# Nanobody substitutions against a Thermoactinomycetaceae minor capsid protein

Target, the minor capsid protein (possibly one domain of it): MRILDLINWIKGRVPYDFYPNEFQRDSPDASAYIRIYPGEGVDSDTGKRIPHFQVLVRGDVEAYPETEEKSNEIFNAITNQRDIWIGNEYVVQIKAQGSAPFYIGLDENRRPVYSMNFRAIIKPNLKGEK

Starting nanobody, numbered sequentially like the target: EVQLQASGGGLVQAGGSLRLSCAASRSISSLLMMGWYRQAPGKQRELVASIYSNGNINYPDSVKGRFAISRDNAENTVYLQMNSLKPEDTAVYYCNTITFGLRSFWGQGTQVTVSS

Computed backbone of the complex, before any changes:
């Protein structure tokens, strides 16, 4: 799964600024990043690729309720999605680890931060022919 | 930059216990999150336990009640107590931190092998 394809899919569901892997110096306070965890490509039991990814959501300085609300909106847009295309890959399902975004505290500039983790179950060699 | 040193892995029988240690190169009170992840052969890396600067702790259901994360600020070390170990807990275990600058750093892995 390509990080920019994942970002584009999420942006199509929820309005926010999403960045690959880390925040940039010029990223807005209220923004998120997405990273795909390192690991094996193909699950040895099923023959499917099951990448795990994190969405880390940051809010404006001390904007606790606004950041919580946005984090829940992002979580609900991603969790339990089925039979979708992310780039050229057919995703059977996206499953969350846990039932809600997890508040992880304030950053160095007192911006609230939430974390959420997912796994995407991808069907191997699927071709959406064009 | 934060350097993390994971240790305490080994071979243990099912039902046994191990304690993993992650030593940080700077004060762990200055880190937003310390966490443990694992990667089994042929699987993706997954979260096992995390502890945050506000004292909150998160476990996935697969280890809840069996694993306990704790920290010792004086030793700059985070621990993972693993009890009631199962063969499916066999993996390389990695520690990870997120700084207050929201940068992420990984330690080297330590192998845990649970025999039946």
């Amino acid at each position: 799964m390509r990080i920019l394809d994942l970002i584009n899919w999420i942006k199509g569901r929820v309005p926010y600024d999403f960045y690959p892997n880390e925040f940039q110096r010029d990223s807005p306070d209220a923004s998120a990043y997405i990273r795909i965890y390192p690991g094996e490509g193909v699950d040895s039991d099923t023959g499917k690729r099951i990448p795990h990814f994190q969405v880390l959501v940051r809010g404006d300085v001390e904007a606790y309720p606004e950041t919580e609300e946005k984090s829940n909106e992002i979580f609900n847009a991603i969790t339990n999605q089925r039979d979708i295309w992310i780039g050229n890959e057919y995703v059977v399902q996206i499953k969350a680890q846990g039932s809600a975004p997890f508040y992880i505290g304030l950053d160095e500039n007192r911006r609230p931060v939430y974390s959420m983790n997912f796994r995407a179950i991808i069907k191997p060699n699927l071709k959406g022919e064009k | 930059e934060v350097q993390l040193q994971a240790s305490g892995g080994g071979l243990v029988q099912a039902g046994g216990s191990l304690r993993l240690s992650c030593a940080a190169s700077r004060s762990i009170s200055s880190l937003l999150m310390m966490g443990w992840y694992r990667q089994a052969p042929g699987k993706q890396r997954e979260l096992v336990a995390s502890i945050y600067s506000n004292g909150n702790i998160n476990y996935p259901d697969s280890v809840k009640g069996r694993f306990a994360i704790s920290r010792d600020n004086a030793e700059n070390t985070v621990y993972l107590q693993m009890n009631s170990l199962k063969p499916e807990d066999t993996a390389v275990y990695y520690c990870n931190t997120i700084t207050f600058g929201l940068r992420s750093f990984w330690g080297q892995g330590t192998q845990v092998t649970v025999s039946s």

Every structure and outcome here is a computed prediction, and none comes from an experiment.

## Trial 1: N58M

Q: What does N58M do in the binder's CDR2?

A: It is expected to help. Asparagine packs against target F102, and methionine keeps that contact while reaching target Q97. A longer, flexible, nonpolar side chain probably covers this surface better. This design becomes the template, the running best on which substitutions are made.

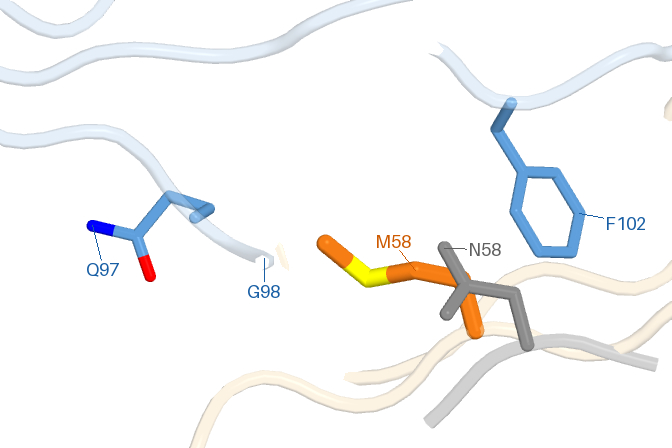
N58M beside target Q97, G98 and F102, with the old side chain gray, the new one orange and target residues blue. Dashes in these pictures mark polar contacts in a single prediction; the description keeps to bonds found in a majority of the models.

## Trial 2: L102V

Q: How does L102V fare in CDR3?

A: It is expected to hurt badly. Leucine rests against target F23, R58, D107 and V113, whereas the variant has no reliable placement on the target. Shorter, branched valine may fit poorly in this version of the loop. The template keeps leucine.

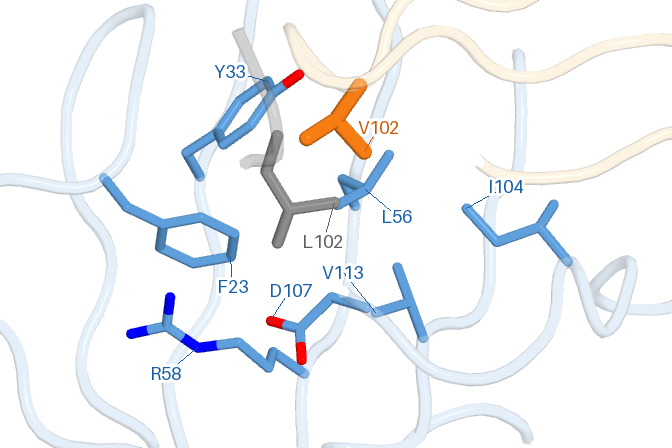
L102V near target F23, R58, D107 and V113.

## Trial 3: I57T

Q: What follows from I57T in CDR2?

A: Little change is expected. Isoleucine and the more polar threonine both just graze target F102. Binder F100 gains a contact with target L106, to no clear benefit, and the template stands.

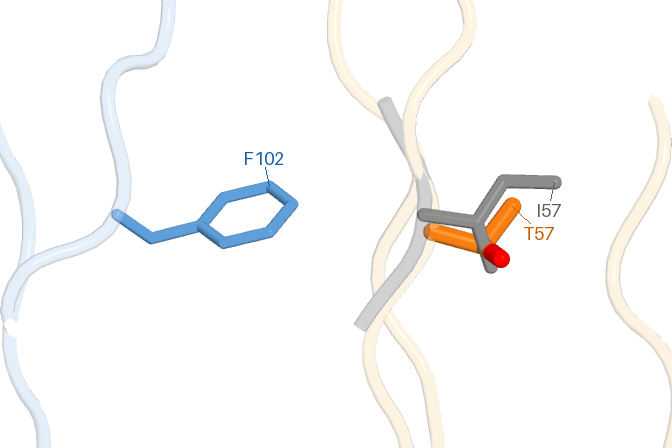
I57T beside target F102.

## Trial 4: I57M

Q: What about I57M at the same position?

A: The predicted effect is again neutral, so isoleucine stays. Methionine also only brushes target F102, suggesting that this position is too peripheral for these substitutions to matter.

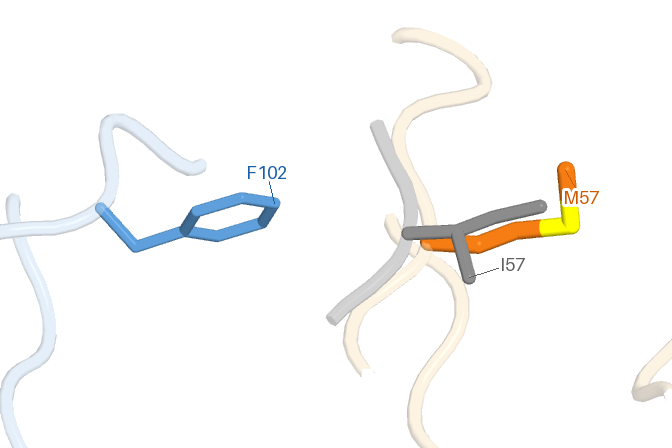
I57M beside target F102.

## Trial 5: N96Y

Q: What does N96Y do at the base of CDR3?

A: Expect it to hurt severely. Asparagine hydrogen-bonds to target R35, and with tyrosine no dependable complex emerges. The large ring may be unable to sit where the compact amide meets the arginine. N96 is retained.

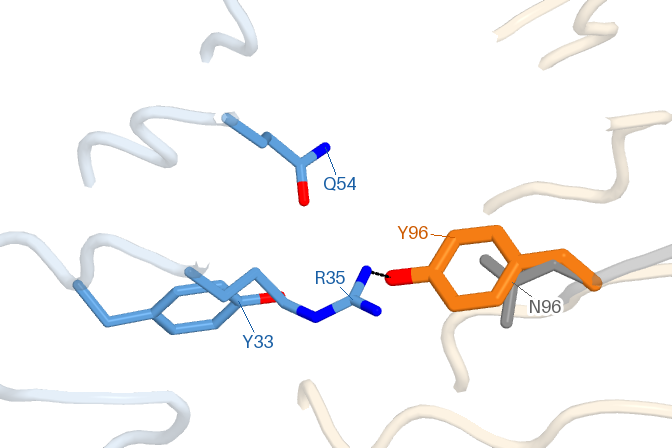
N96Y near target Y33, R35 and Q54.

## Trial 6: I57T, M58D and S104D

Q: How do I57T and M58D in CDR2 combine with S104D in CDR3?

A: Together they are expected to hurt greatly, and none is kept. Aspartates replace the methionine on target Q97 and F102 and the serine hydrogen-bonded to target R35, leaving the binding pose uncertain. I57T is neutral alone, so suspicion falls on the new charges, though their effects cannot be separated.

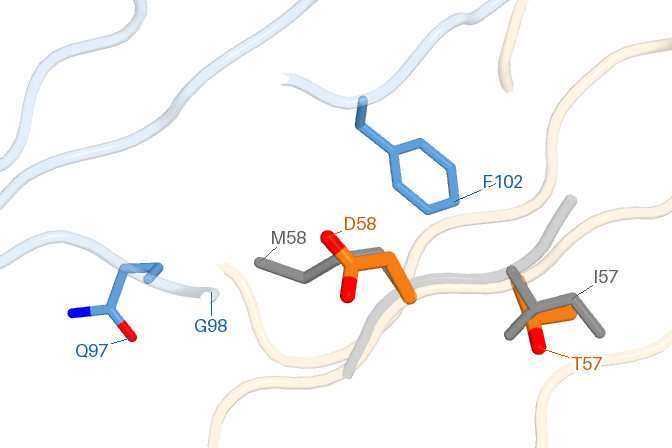
M58D and I57T, overlaid on the template's pose, near target Q97, G98 and F102.

## Trial 7: M58S

Q: What happens with M58S in CDR2?

A: This substitution is expected to hurt a great deal, and no credible pose results. Serine is shorter than both asparagine and methionine, so it probably offers too little surface to target F102 and cannot reach target Q97. Methionine stays.

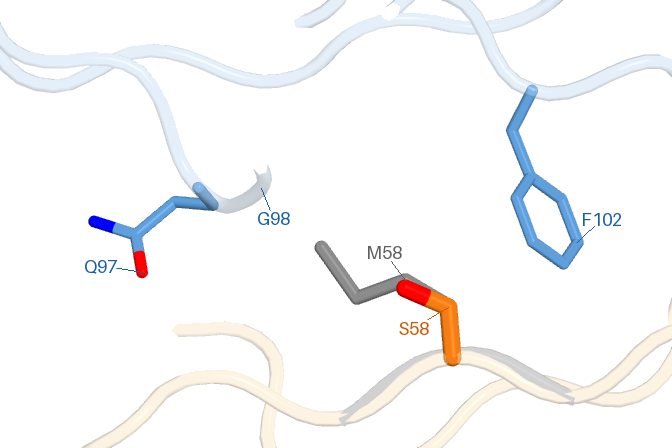
M58S, overlaid on the template's pose, near target Q97, G98 and F102.

## Trial 8: N96W, I98D and G101R

Q: What comes of N96W, I98D and G101R in CDR3?

A: The set is expected to hurt sharply and is dropped. In the template, binder N96 bonds to target R35, I98 skims target Y33, R35, Q54 and L56, and G101 grazes target E108. The variant cannot be placed with confidence. Tryptophan may repeat tyrosine's problem at 96, but either new charge could contribute.

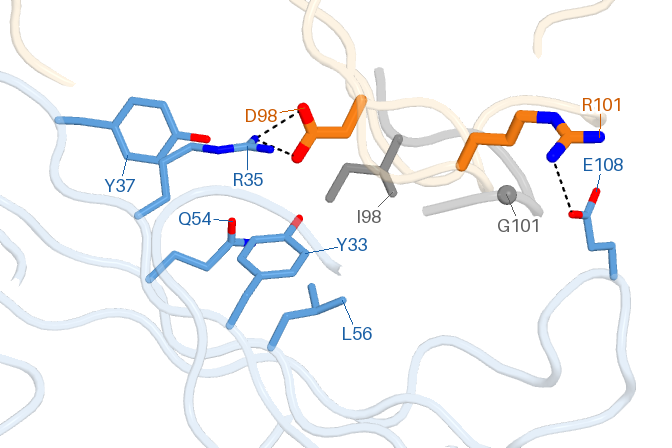
I98D and G101R near target Y33, R35, Q54, L56 and E108.

## Trial 9: N54Y

Q: How does N54Y affect CDR2?

A: It should hurt considerably, with no trustworthy pose predicted. Asparagine hydrogen-bonds to the backbone of target Y103, and tyrosine's much longer side chain probably cannot reproduce that close approach. The template is unchanged.

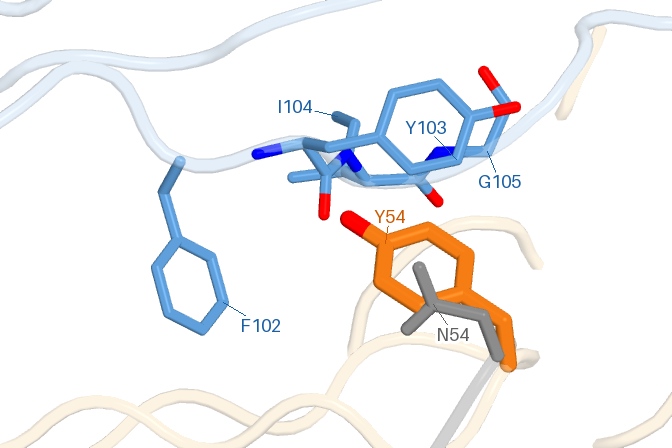
N54Y, overlaid on the template's pose, near target F102, Y103, I104 and G105.

## Trial 10: M58D, I98W and S104D

Q: What if M58D in CDR2 joins I98W and S104D in CDR3?

A: They are expected to hurt badly and are not adopted. The complex becomes uncertain, with no sign that tryptophan improves on isoleucine's light contacts around target R35. Both aspartates also appear in trial 6, which implicates the pair without identifying either as the cause.

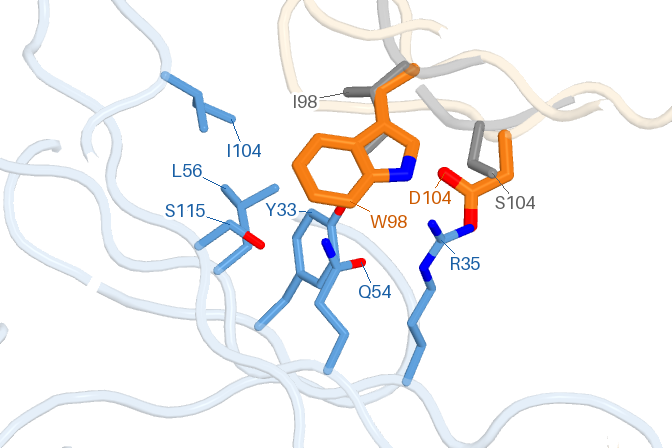
I98W and S104D, overlaid on the template's pose, near target Y33, R35, Q54 and L56.

## Trial 11: L32F

Q: What does L32F do in CDR1?

A: It is expected to hurt, so leucine remains. Leucine packs against target I104, and phenylalanine extends this to target G105, L106 and V113. Binder Q44 and I98 also gain contacts with target E40 and R35, respectively. The contacts do not explain the setback: touching more of the target need not mean fitting it better.

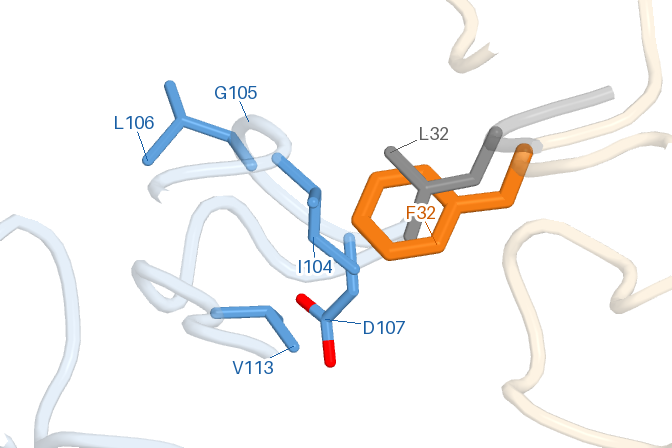
L32F beside target I104, G105, L106 and V113.

## Trial 12: Y52W

Q: How does Y52W fare in CDR2?

A: The prediction is that it hurts heavily. Tyrosine lies against target F102 and I104, while the tryptophan variant finds no convincing pose. Its larger double ring may crowd this patch. The template stands.

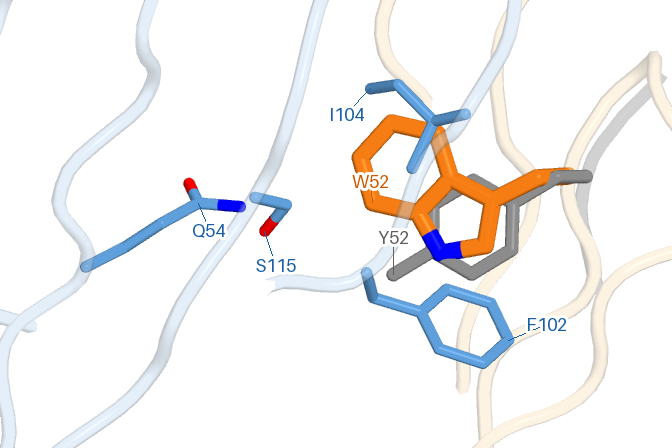
Y52W, overlaid on the template's pose, near target F102, I104 and S115.

## Trial 13: L102Y

Q: What is the effect of L102Y in CDR3?

A: It is expected to hurt severely and is discarded. Leucine fits among target F23, R58, D107 and V113, but tyrosine yields no reliable complex. A rigid ring with a polar tip may be too large for that space.

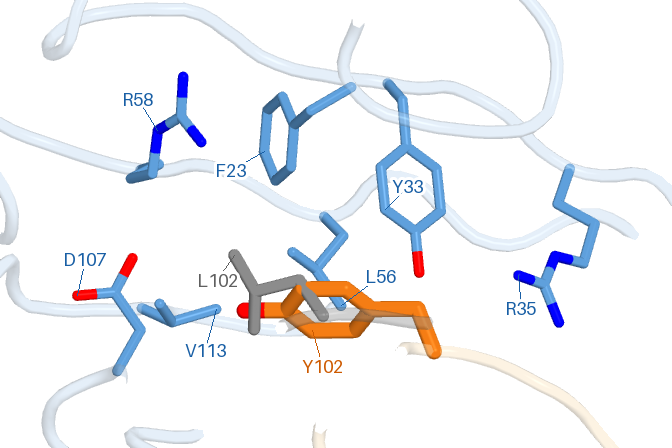
L102Y near target F23, R58, D107 and V113.

## Trial 14: L32V, N96D and R103H

Q: What follows from L32V in CDR1 with N96D and R103H in CDR3?

A: Expect the combination to hurt greatly. It alters the binder's packing on target I104, its hydrogen bond to target R35 and its salt bridge to target E22, and the pose becomes doubtful. Aspartate could in principle pair with R35, but these changes cannot be judged individually. None is kept.

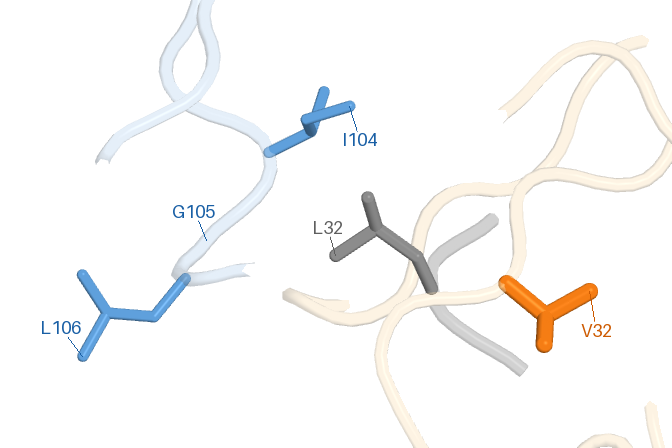
L32V near target I104, G105 and L106.

## Trial 15: Y52N

Q: What does Y52N do in CDR2?

A: It is expected to help. Asparagine preserves tyrosine's contacts with target F102 and I104 and adds a hydrogen bond to the backbone of target Y103. Binder M33 now meets target I104, and binder L47 meets target N117. The small amide may let the surfaces settle closer, consistent with tryptophan's poor showing. Y52N joins N58M in the template.

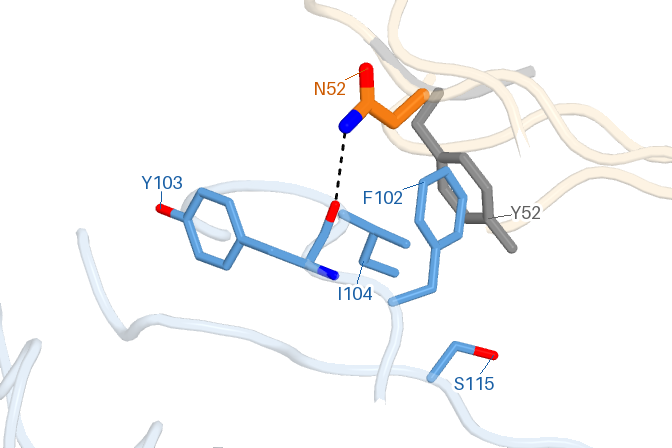
Y52N beside target F102, Y103 and I104.

## Trial 16: F100K, G101S and L102V

Q: How do F100K, G101S and L102V work together in CDR3?

A: The trio is expected to help, and all three enter the template. Lysine loses phenylalanine's contact with target D107 but retains the packing and backbone-to-backbone hydrogen bond with target E108. Its charge may suit this acidic area, though no salt bridge appears. Serine, like glycine, only grazes E108.

Valine gives up leucine's contacts with target L56 and R58, keeps F23, D107 and V113, and gains packing on target Y33 plus a backbone hydrogen bond to it. Binder I98 also reaches target I104. No single substitution earns the credit. Since L102V alone hurts in trial 2, its effect seems to depend on its new neighbors or on Y52N.

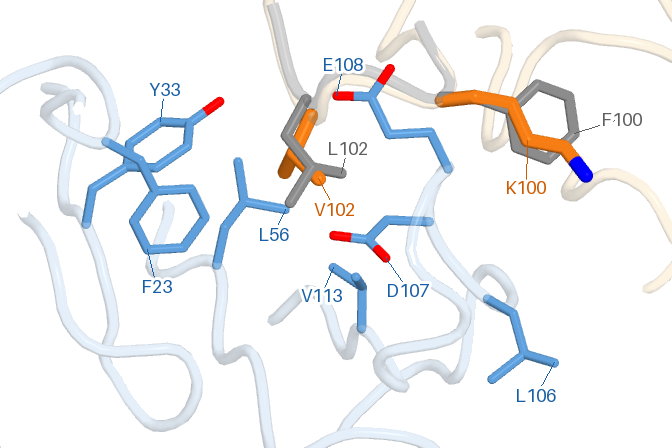
L102V and F100K near target F23, Y33, D107, E108 and V113.

## Trial 17: L32H, K100N and S101Y

Q: What comes of L32H in CDR1 with K100N and S101Y in CDR3?

A: They are expected to hurt sharply, leaving no dependable pose. Polar histidine replaces the leucine now resting on target I104, G105 and V113, while the loop beside target E108 loses a charge and gains bulk. Any of these could be responsible, and the template is unchanged.

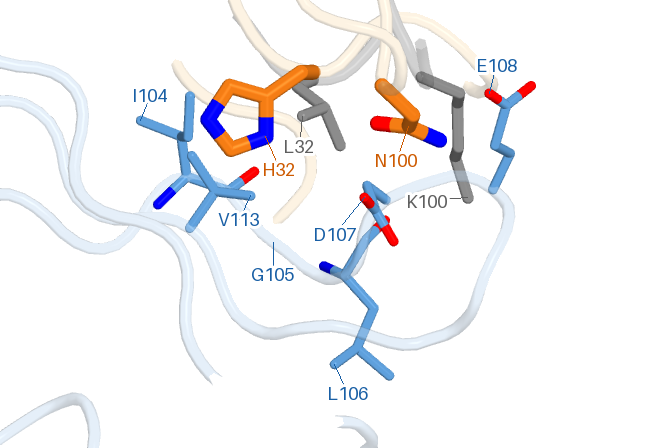
L32H and K100N, overlaid on the template's pose, near target I104, G105, E108 and V113.

## Trial 18: L32E

Q: How does L32E fare in CDR1?

A: It is expected to hurt badly, and no credible complex forms. Glutamate would bring a charge to leucine's nonpolar contact with target I104, G105 and V113, near acidic target D107. That mismatch is a plausible cause. Leucine stays.

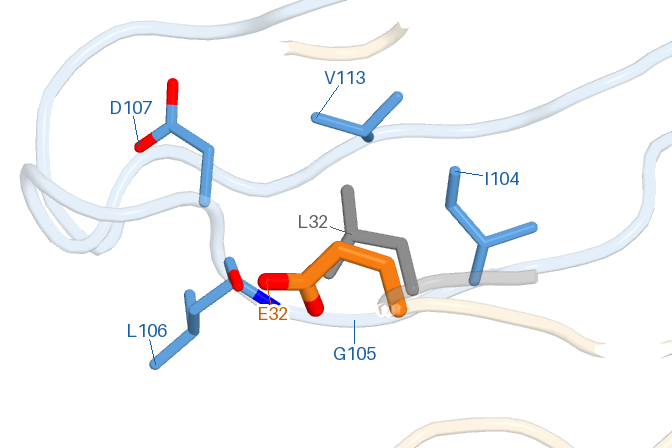
L32E near target I104, G105, D107 and V113.

## What this target wants from a binder

The best design comes from trial 16 and carries Y52N, N58M, F100K, G101S and L102V. It is predicted to be far better than the start, with a confidently modelled interface.

Its sequence: EVQLQASGGGLVQAGGSLRLSCAASRSISSLLMMGWYRQAPGKQRELVASINSNGNIMYPDSVKGRFAISRDNAENTVYLQMNSLKPEDTAVYYCNTITKSVRSFWGQGTQVTVSS

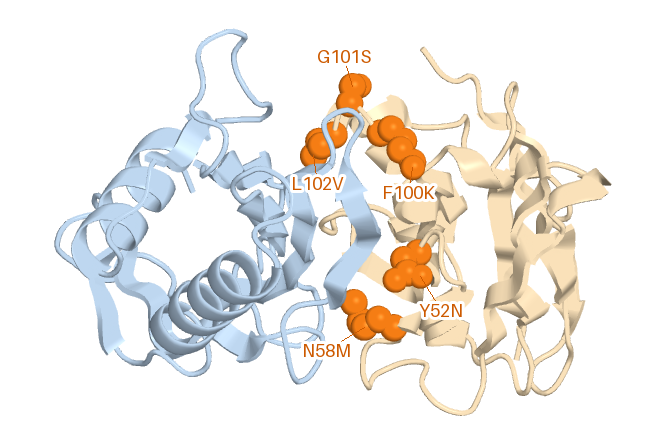
The final complex, with the target pale blue, the binder pale orange and side chains that differ from the start as orange spheres.

Around target F102 and I104, the predictions favor moderately sized nonpolar side chains: binder L32, supported by M33 and I98, and a far-reaching M58. They favor asparagine at binder 52 and 54, each seen bonding to the backbone of target Y103. Facing target R35, they favor keeping the compact, neutral hydrogen-bonders N96 and S104.

In the CDR3 loop, K100, S101 and V102 are favored as a set, with backbone hydrogen bonds from K100 to target E108 and from V102 to target Y33. Binder framework residues Y37, K43 to L47 and W106 complete the interface, including a salt bridge from K43 to target D45, but their preferences are untested.

The predictions argue against larger aromatics at binder 32, 52, 54, 96 and 102, glutamate at 32, serine at 58, and aspartates at 58 and 104 together. Position 57 tolerates threonine or methionine without gain.